Biochemist: The target is a bacterial DUF433 domain-containing protein: MITLEHSPVHSDPERLGGTLVFRGSRVPAQTLLDYLQDGYDLDGFLKEFPSVARSDAEEFLRLARSSDRG

The starting nanobody is: QWQLVESGGGLVQAGGSLRLSCTASGFISMILKMGWYRQTAGNEREWVAAINILGTIEYADSVKGRFTISRDNAKNTVYLQMNSLKPEDTAVYYCAARVLTVSPPFTIEVYWGQGTPVTVSS

Predicted starting complex, target first:
């Protein structure tokens, strides 16, 4: 178990099921994943969603890309 | 509570194929990575393959070209297609999921299935 000092995402209390959104925003983390799949880069995403801090988006992607095998 | 449930194990002759499945059920959360490990008696679990939330796939060298991992996000299910099986592939296969929890304290945890035995006879 790893405890995060700063989570780049948190549960949105305003949505059923607790959608994960970027810290300090209402932008779902899934939106970044959808943009990357559609061919946008991180800069393109951040331009469209300025409420998302670059550092949080970068930390989320670092967590998603972890090379830890296990 | 949520859980990982594996299926698809069994007995197969060398050169044969099996398809393992693992479904995460229960509370919906952010599954960052799912993968497979295997274990023989008296040994530590050995990593086999993984697929992350971005779709990036990795394999252990011993299974490259023979095993294929895939994911069905709509079903929270990961599959391991095992082809050209060898007696050395005999093991208990475990599904694992790396999960970001949805409520504080925010944690990254690894959850394990119960395991599905695979026996490859010569």
């Amino acid at each position: 178990m790893i405890t995060l000092e700063h989570s780049p995402v948190h549960s949105d209390p305003e949505r059923l099921g607790g959608t994960l959104v970027f810290r300090g925003s209402r932008v779902p983390a899934q939106t970044l994943l959808d943009y990357l799949q559609d061919g946008y880069d991180l800069d393109g995403f951040l331009k469209e969603f300025p409420s998302v801090a670059r550092s949080d988006a970068e930390e989320f992607l670092r967590l998603a890309r972890s090379s830890d095998r296990g | 509570q949520w859980q990982l449930v594996e299926s698809g194990g069994g007995l197969v002759q060398a050169g044969g194929s099996l398809r393992l499945s693992c479904t995460a059920s229960g509370f919906i959360s952010m599954i960052l990575k799912m993968g497979w490990y295997r274990q023989t008696a008296g040994n530590e679990r050995e990593w086999v393959a993984a697929i992350n939330i971005l779709g990036t796939i990795e394999y252990a060298d011993s299974v490259k070209g023979r095993f294929t991992i895939s994911r069905d996000n709509a079903k929270n299910t990961v599959y391991l297609q095992m082809n050209s099986l060898k007696p050395e592939d005999t093991a208990v296969y475990y599904c694992a999921a790396r999960v970001l929890t949805v409520s504080p304290p925010f944690t990254i945890e690894v959850y394990w299935g119960q395991g599905t035995p695979v026996t490859v006879s010569s």

How does it sit?

Structural biologist: The structures are models, so every effect on binding is a prediction rather than a measurement. Numbering is sequential along each chain. CDR3 runs along the target's N-terminus, CDR2 covers target Leu33 and Ala64, and CDR1 and the framework hold the target's C-terminal tail.

Biochemist: What does Phe106→Gly do in CDR3?

Structural biologist: Phe106 rests against target Ser7 and shares a backbone hydrogen bond with Leu4. Glycine is favored by the calculation, making this the parent, the design that subsequent trials build on. The bond survives, and binder Val102 gains target Val9 and His10, perhaps because removing the ring makes room.

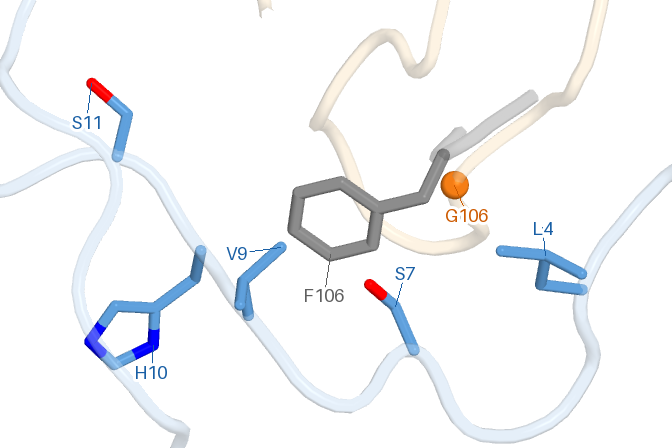
Phe106→Gly near target Leu4, Ser7, Val9 and His10, with the old side chain gray, the new orange and target residues blue. These views use one predicted model apiece and draw its polar contacts as dashes; the description keeps to bonds found in a majority of the models.

Biochemist: And Gly106→Gln/Ile108→Tyr?

Structural biologist: Gly106 pairs with target Leu4's backbone; Ile108 pairs with target Ile2 and touches Leu4 and Leu63. The calculation disfavors the combination. The pose shifts, and both pairings disappear along with several bonds to the tail, which probably explains the cost.

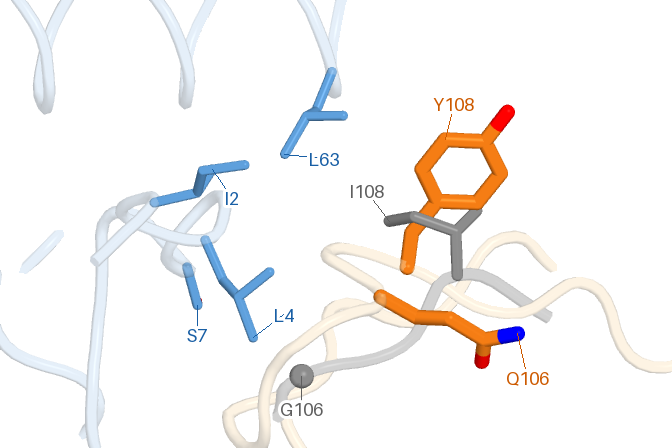
Gly106→Gln/Ile108→Tyr beside target Ile2, Leu4, Ser7 and Leu63.

Biochemist: What about Gly106→Trp/Thr107→Ile?

Structural biologist: Next to glycine's backbone bond, Thr107 touches target Met1. This trial is disfavored. Ile107 keeps that contact and Trp106 spreads over target Leu4, His6, Ser7 and His10, but binder Val102 loses Val9 and His10, suggesting competition for space.

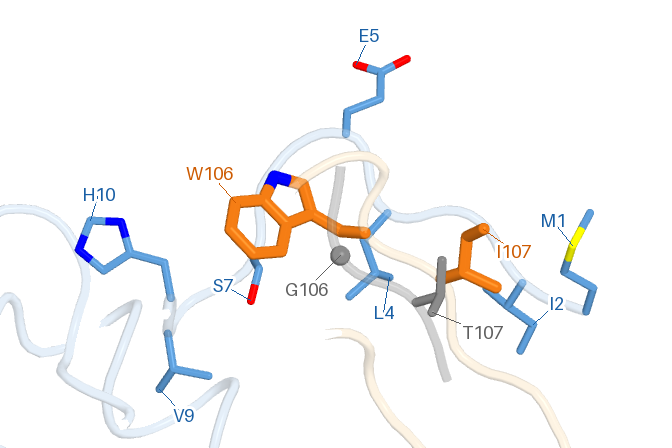
Gly106→Trp/Thr107→Ile with target Met1, Leu4, Ser7 and His10.

Biochemist: How does Leu54→Val/Gly106→Phe/Ile108→Val fare?

Structural biologist: Leu54 in CDR2 contacts target Leu33, Ala64 and Arg65, while the other two hold the N-terminus. The calculation strongly disfavors the set. No reliable binding arrangement emerges, so I cannot separate shortening two hydrophobic side chains from restoring the ring.

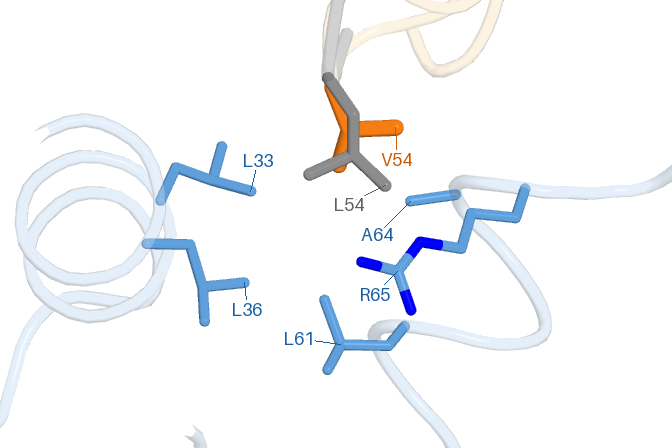
Leu54→Val near target Leu33, Ala64 and Arg65.

Biochemist: And Ile28→Val/Leu32→Ile/Asn52→Tyr?

Structural biologist: In CDR1, Ile28 has no consistent partner and Leu32 touches target Leu63; Asn52 in CDR2 hydrogen-bonds to target Ala64's backbone. These substitutions are strongly disfavored together. The nanobody cannot be placed with confidence, leaving the cause unresolved.

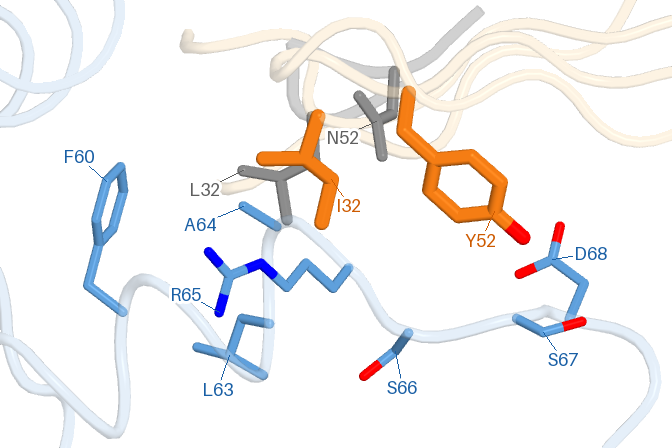
Leu32→Ile/Asn52→Tyr beside target Phe60, Leu63 and Ala64.

Biochemist: What happens with Ile53→Thr/Val102→Ile?

Structural biologist: Ile53 meets target Leu33 and Ala64, and Val102 meets target Val9, His10, Ser11 and Leu20. The pair is disfavored. Thr53 keeps both partners, but Ile102 loses Val9 and His10. Either that loss or a hydroxyl on a hydrophobic patch could be responsible.

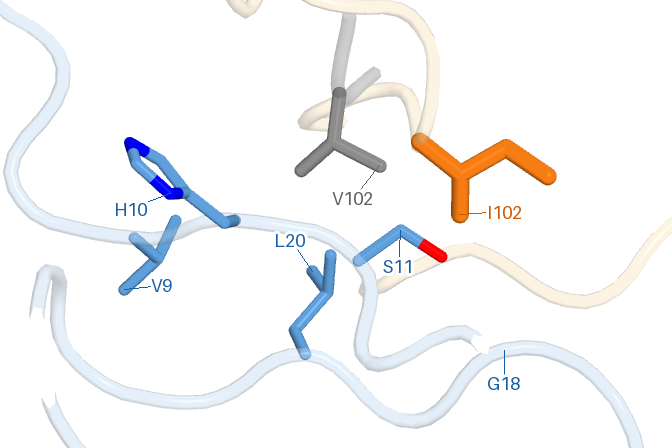
Val102→Ile among target Val9, His10, Ser11 and Leu20.

Biochemist: What about Gly106→Leu alone?

Structural biologist: Glycine offers only its backbone bond to target Leu4. Leucine is disfavored by the calculation. It keeps the bond and touches target Leu4, Ser7 and His10, but binder Val102 again loses Val9 and His10, and binder Leu32 leaves target Leu63. Bulk here seems to displace more useful packing.

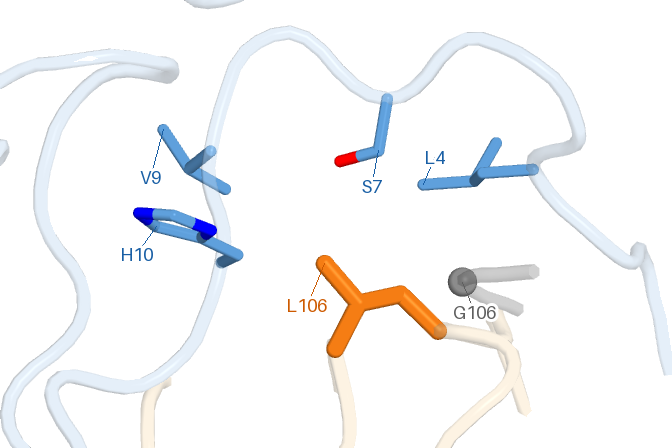
Gly106→Leu with target Leu4, Ser7, Val9 and His10.

Biochemist: And Glu109→Asp?

Structural biologist: Glu109 in CDR3 lies against target Met1. The calculation is essentially indifferent, so the parent stays. Aspartate keeps the contact and adds a hydrogen bond to Met1's backbone, which may be worth little at a chain end.

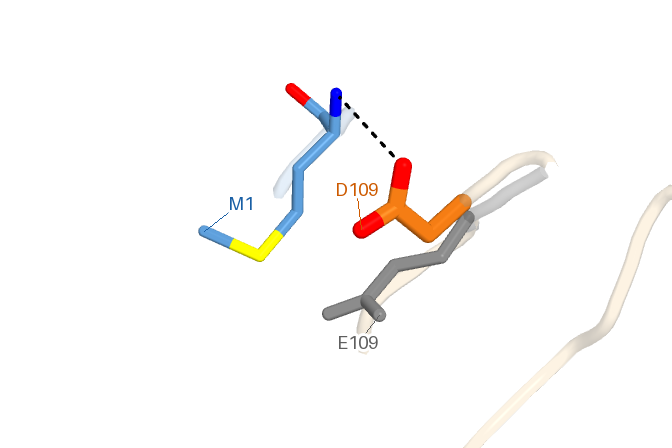
Glu109→Asp beside target Met1.

Biochemist: How about Gly106→Pro?

Structural biologist: Again the existing contact is the backbone bond to target Leu4. The result is about even, and glycine stays. Pro106 touches target Leu4 and Ser7, while binder Leu63 contact through Ile108 is lost. Unlike leucine, proline leaves binder Val102's contacts intact, possibly explaining its tolerance.

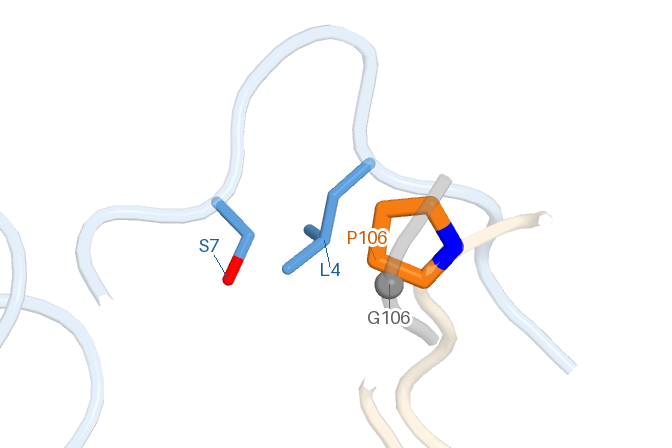
Gly106→Pro near target Leu4 and Ser7.

Biochemist: What does Ile28→His/Asn52→Tyr/Arg98→Leu do?

Structural biologist: Ile28 lacks a steady partner, Asn52 bonds to target Ala64, and Arg98 in CDR3 bonds to target Leu63's backbone and salt-bridges Asp68. The set is neither favored nor disfavored, and is not kept. His28 hydrogen-bonds to target Ser11 and Gly17, and Tyr52 touches target Ser67, but Leu98 disengages and several tail bonds vanish. Gains and losses plausibly cancel.

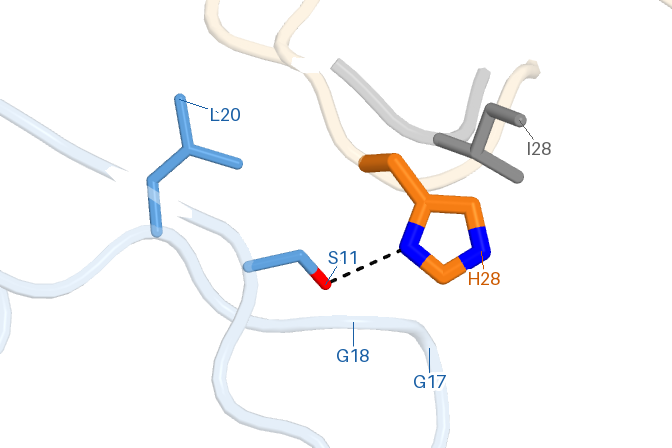
Ile28→His with target Ser11, Gly17 and Gly18.

Biochemist: And Ile28→Pro/Lys33→Arg/Val102→Pro?

Structural biologist: Ile28 is still unengaged, Lys33 in CDR1 bonds to target Asp68's backbone, and Val102 covers the patch around target Val9. The calculation favors this design, which becomes the parent. Pro28 grazes target Gly17, and Pro102 retains target Val9, His10 and Leu20. Arg33 salt-bridges target Asp68 and bonds to Ser66's backbone, although binder Tyr37 releases the tail's end. The charge pairing may help, but no substitution is isolated.

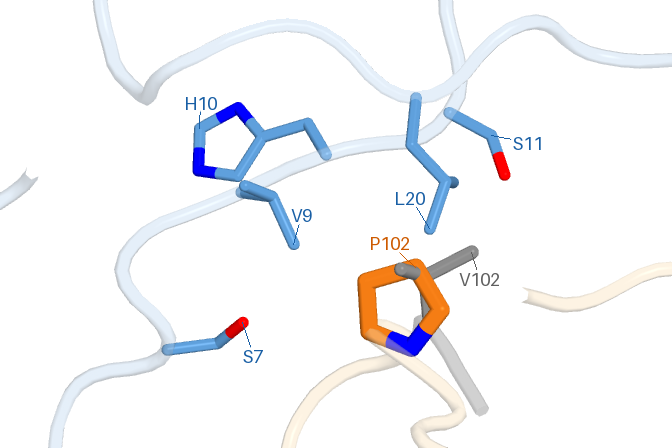
Val102→Pro among target Val9, His10 and Leu20.

Biochemist: What about Ile53→Asn/Tyr59→Ala/Pro105→Leu?

Structural biologist: Ile53 touches target Leu33 and Ala64, Tyr59's backbone bonds to target Arg69, and Pro105 touches target Thr3. The trio is disfavored. Those contacts persist except for Ala64, while binder Met30 loses target Leu20 and binder Ile108 loses target Leu4. Thinner hydrophobic packing is a likely reason.

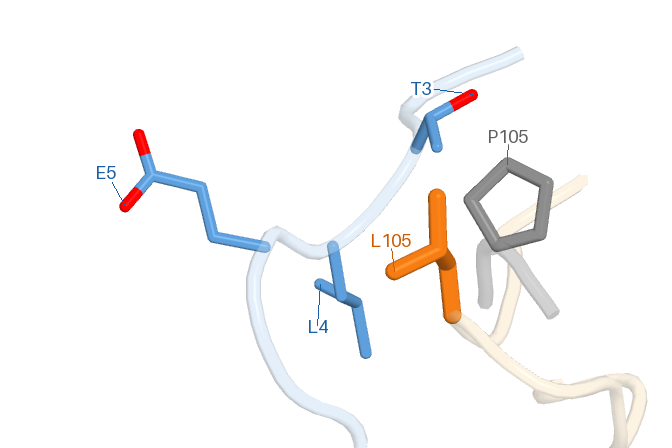
Pro105→Leu near target Thr3, Leu4 and Glu5.

Biochemist: How does Ile108→Leu fare?

Structural biologist: Ile108 pairs with target Ile2's backbone and contacts Leu4 and Leu63. The calculation shows no real preference, so the parent stands. Leucine keeps only the pairing, but binder Leu32 gains target Phe60 and framework Asp61 salt-bridges target Arg69, perhaps compensating.

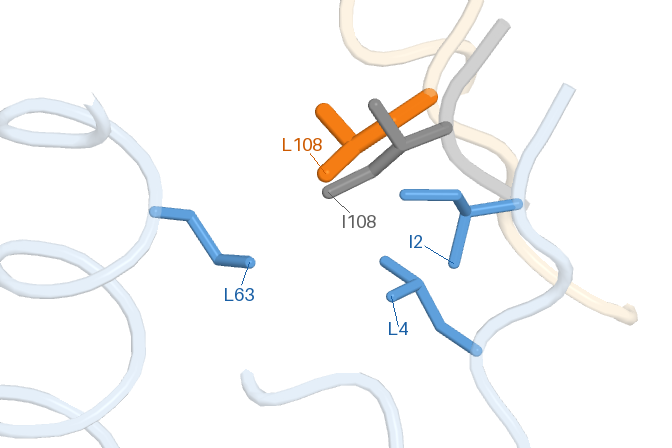
Ile108→Leu with target Ile2, Leu4 and Leu63.

Biochemist: And Pro104→Asn/Ile108→Leu?

Structural biologist: Pro104 in CDR3 has no stable target contact, and Ile108 sits as just described. This pair is favored and becomes the parent. Leu108 touches target Leu63, the backbone pairings with Ile2 and Leu4 go, and binder Arg33 adds a bond to target Ser66. The Phe60 and Arg69 gains recur. Since leucine alone is neutral, Asn104 appears to matter in this setting. It has no steady partner either, so it may act through loop shape.

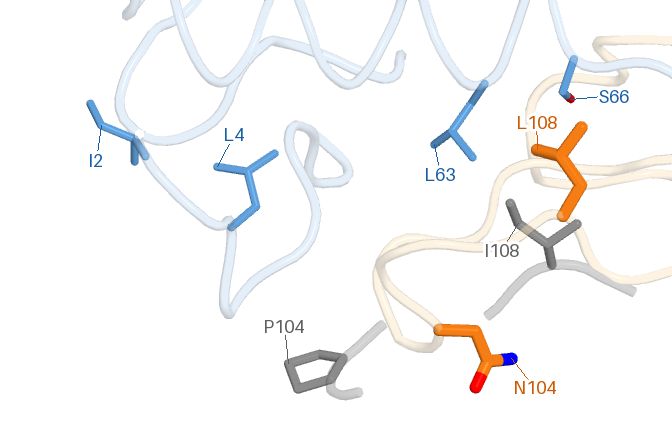
Pro104→Asn/Ile108→Leu with target Ile2, Leu4, Leu63 and Ser66.

Biochemist: What does Arg33→Tyr do?

Structural biologist: Arg33 hydrogen-bonds to target Ser66, lies against Ser67 and salt-bridges Asp68. Tyrosine is strongly disfavored by the calculation. It merely rests on Asp68, suggesting that a neutral ring cannot replace arginine's charge and hydrogen bonds.

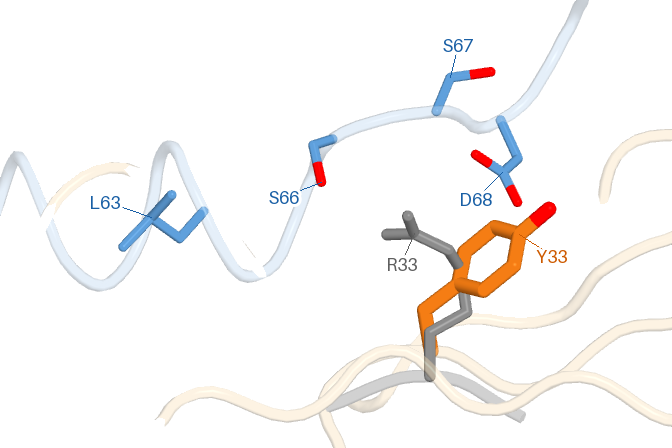
Arg33→Tyr beside target Ser66, Ser67 and Asp68.

Biochemist: And Thr101→Pro?

Structural biologist: Thr101 in CDR3 only brushes target Ser7. The calculation disfavors proline by a wide margin. Pro101 reaches target Leu4, but neighboring Pro102 loses target Val9 and His10, and binder Arg33 loses a bond to Ser66. Consecutive prolines may force the loop out of position.

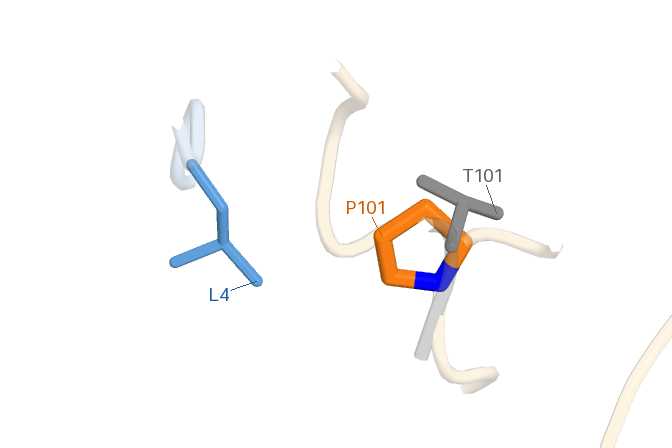
Thr101→Pro near target Leu4.

Biochemist: Which design comes out best overall?

Structural biologist: The one carrying Ile28→Pro/Lys33→Arg/Val102→Pro/Pro104→Asn/Phe106→Gly/Ile108→Leu. It is strongly favored over the start, with moderate confidence in its predicted interface.

Its sequence is: QWQLVESGGGLVQAGGSLRLSCTASGFPSMILRMGWYRQTAGNEREWVAAINILGTIEYADSVKGRFTISRDNAKNTVYLQMNSLKPEDTAVYYCAARVLTPSNPGTLEVYWGQGTPVTVSS

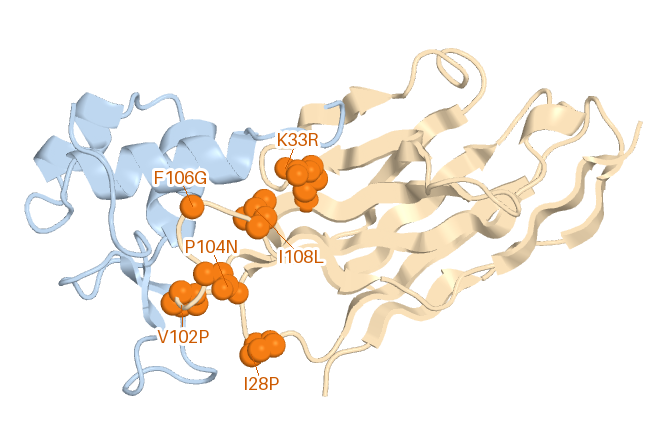
The final complex, with the target pale blue, the binder pale orange and side chains that differ from the start as orange spheres.

Biochemist: So what does this target want from a binder?

Structural biologist: The predictions favor complementary charges and hydrogen bonds along the target's tail. Binder Arg33 is the clearest case, joining Arg98 at target Asp68, while binder Asp61 meets target Arg69.

They also favor hydrophobic cover, though mostly on evidence from combined substitutions: binder Leu32 and Leu108 on target Leu63, Ile53 and Leu54 on target Leu33, and a compact valine or proline at 102 against target Val9, His10 and Leu20. CDR3 fares best with asparagine at 104 alongside Leu108, and glycine at 106, where proline is tolerated.

The predictions argue against bulk at 106, proline at 101, tyrosine at 33 and, less certainly, polar residues at 53. An added contact tends not to pay when it dislodges a neighbor.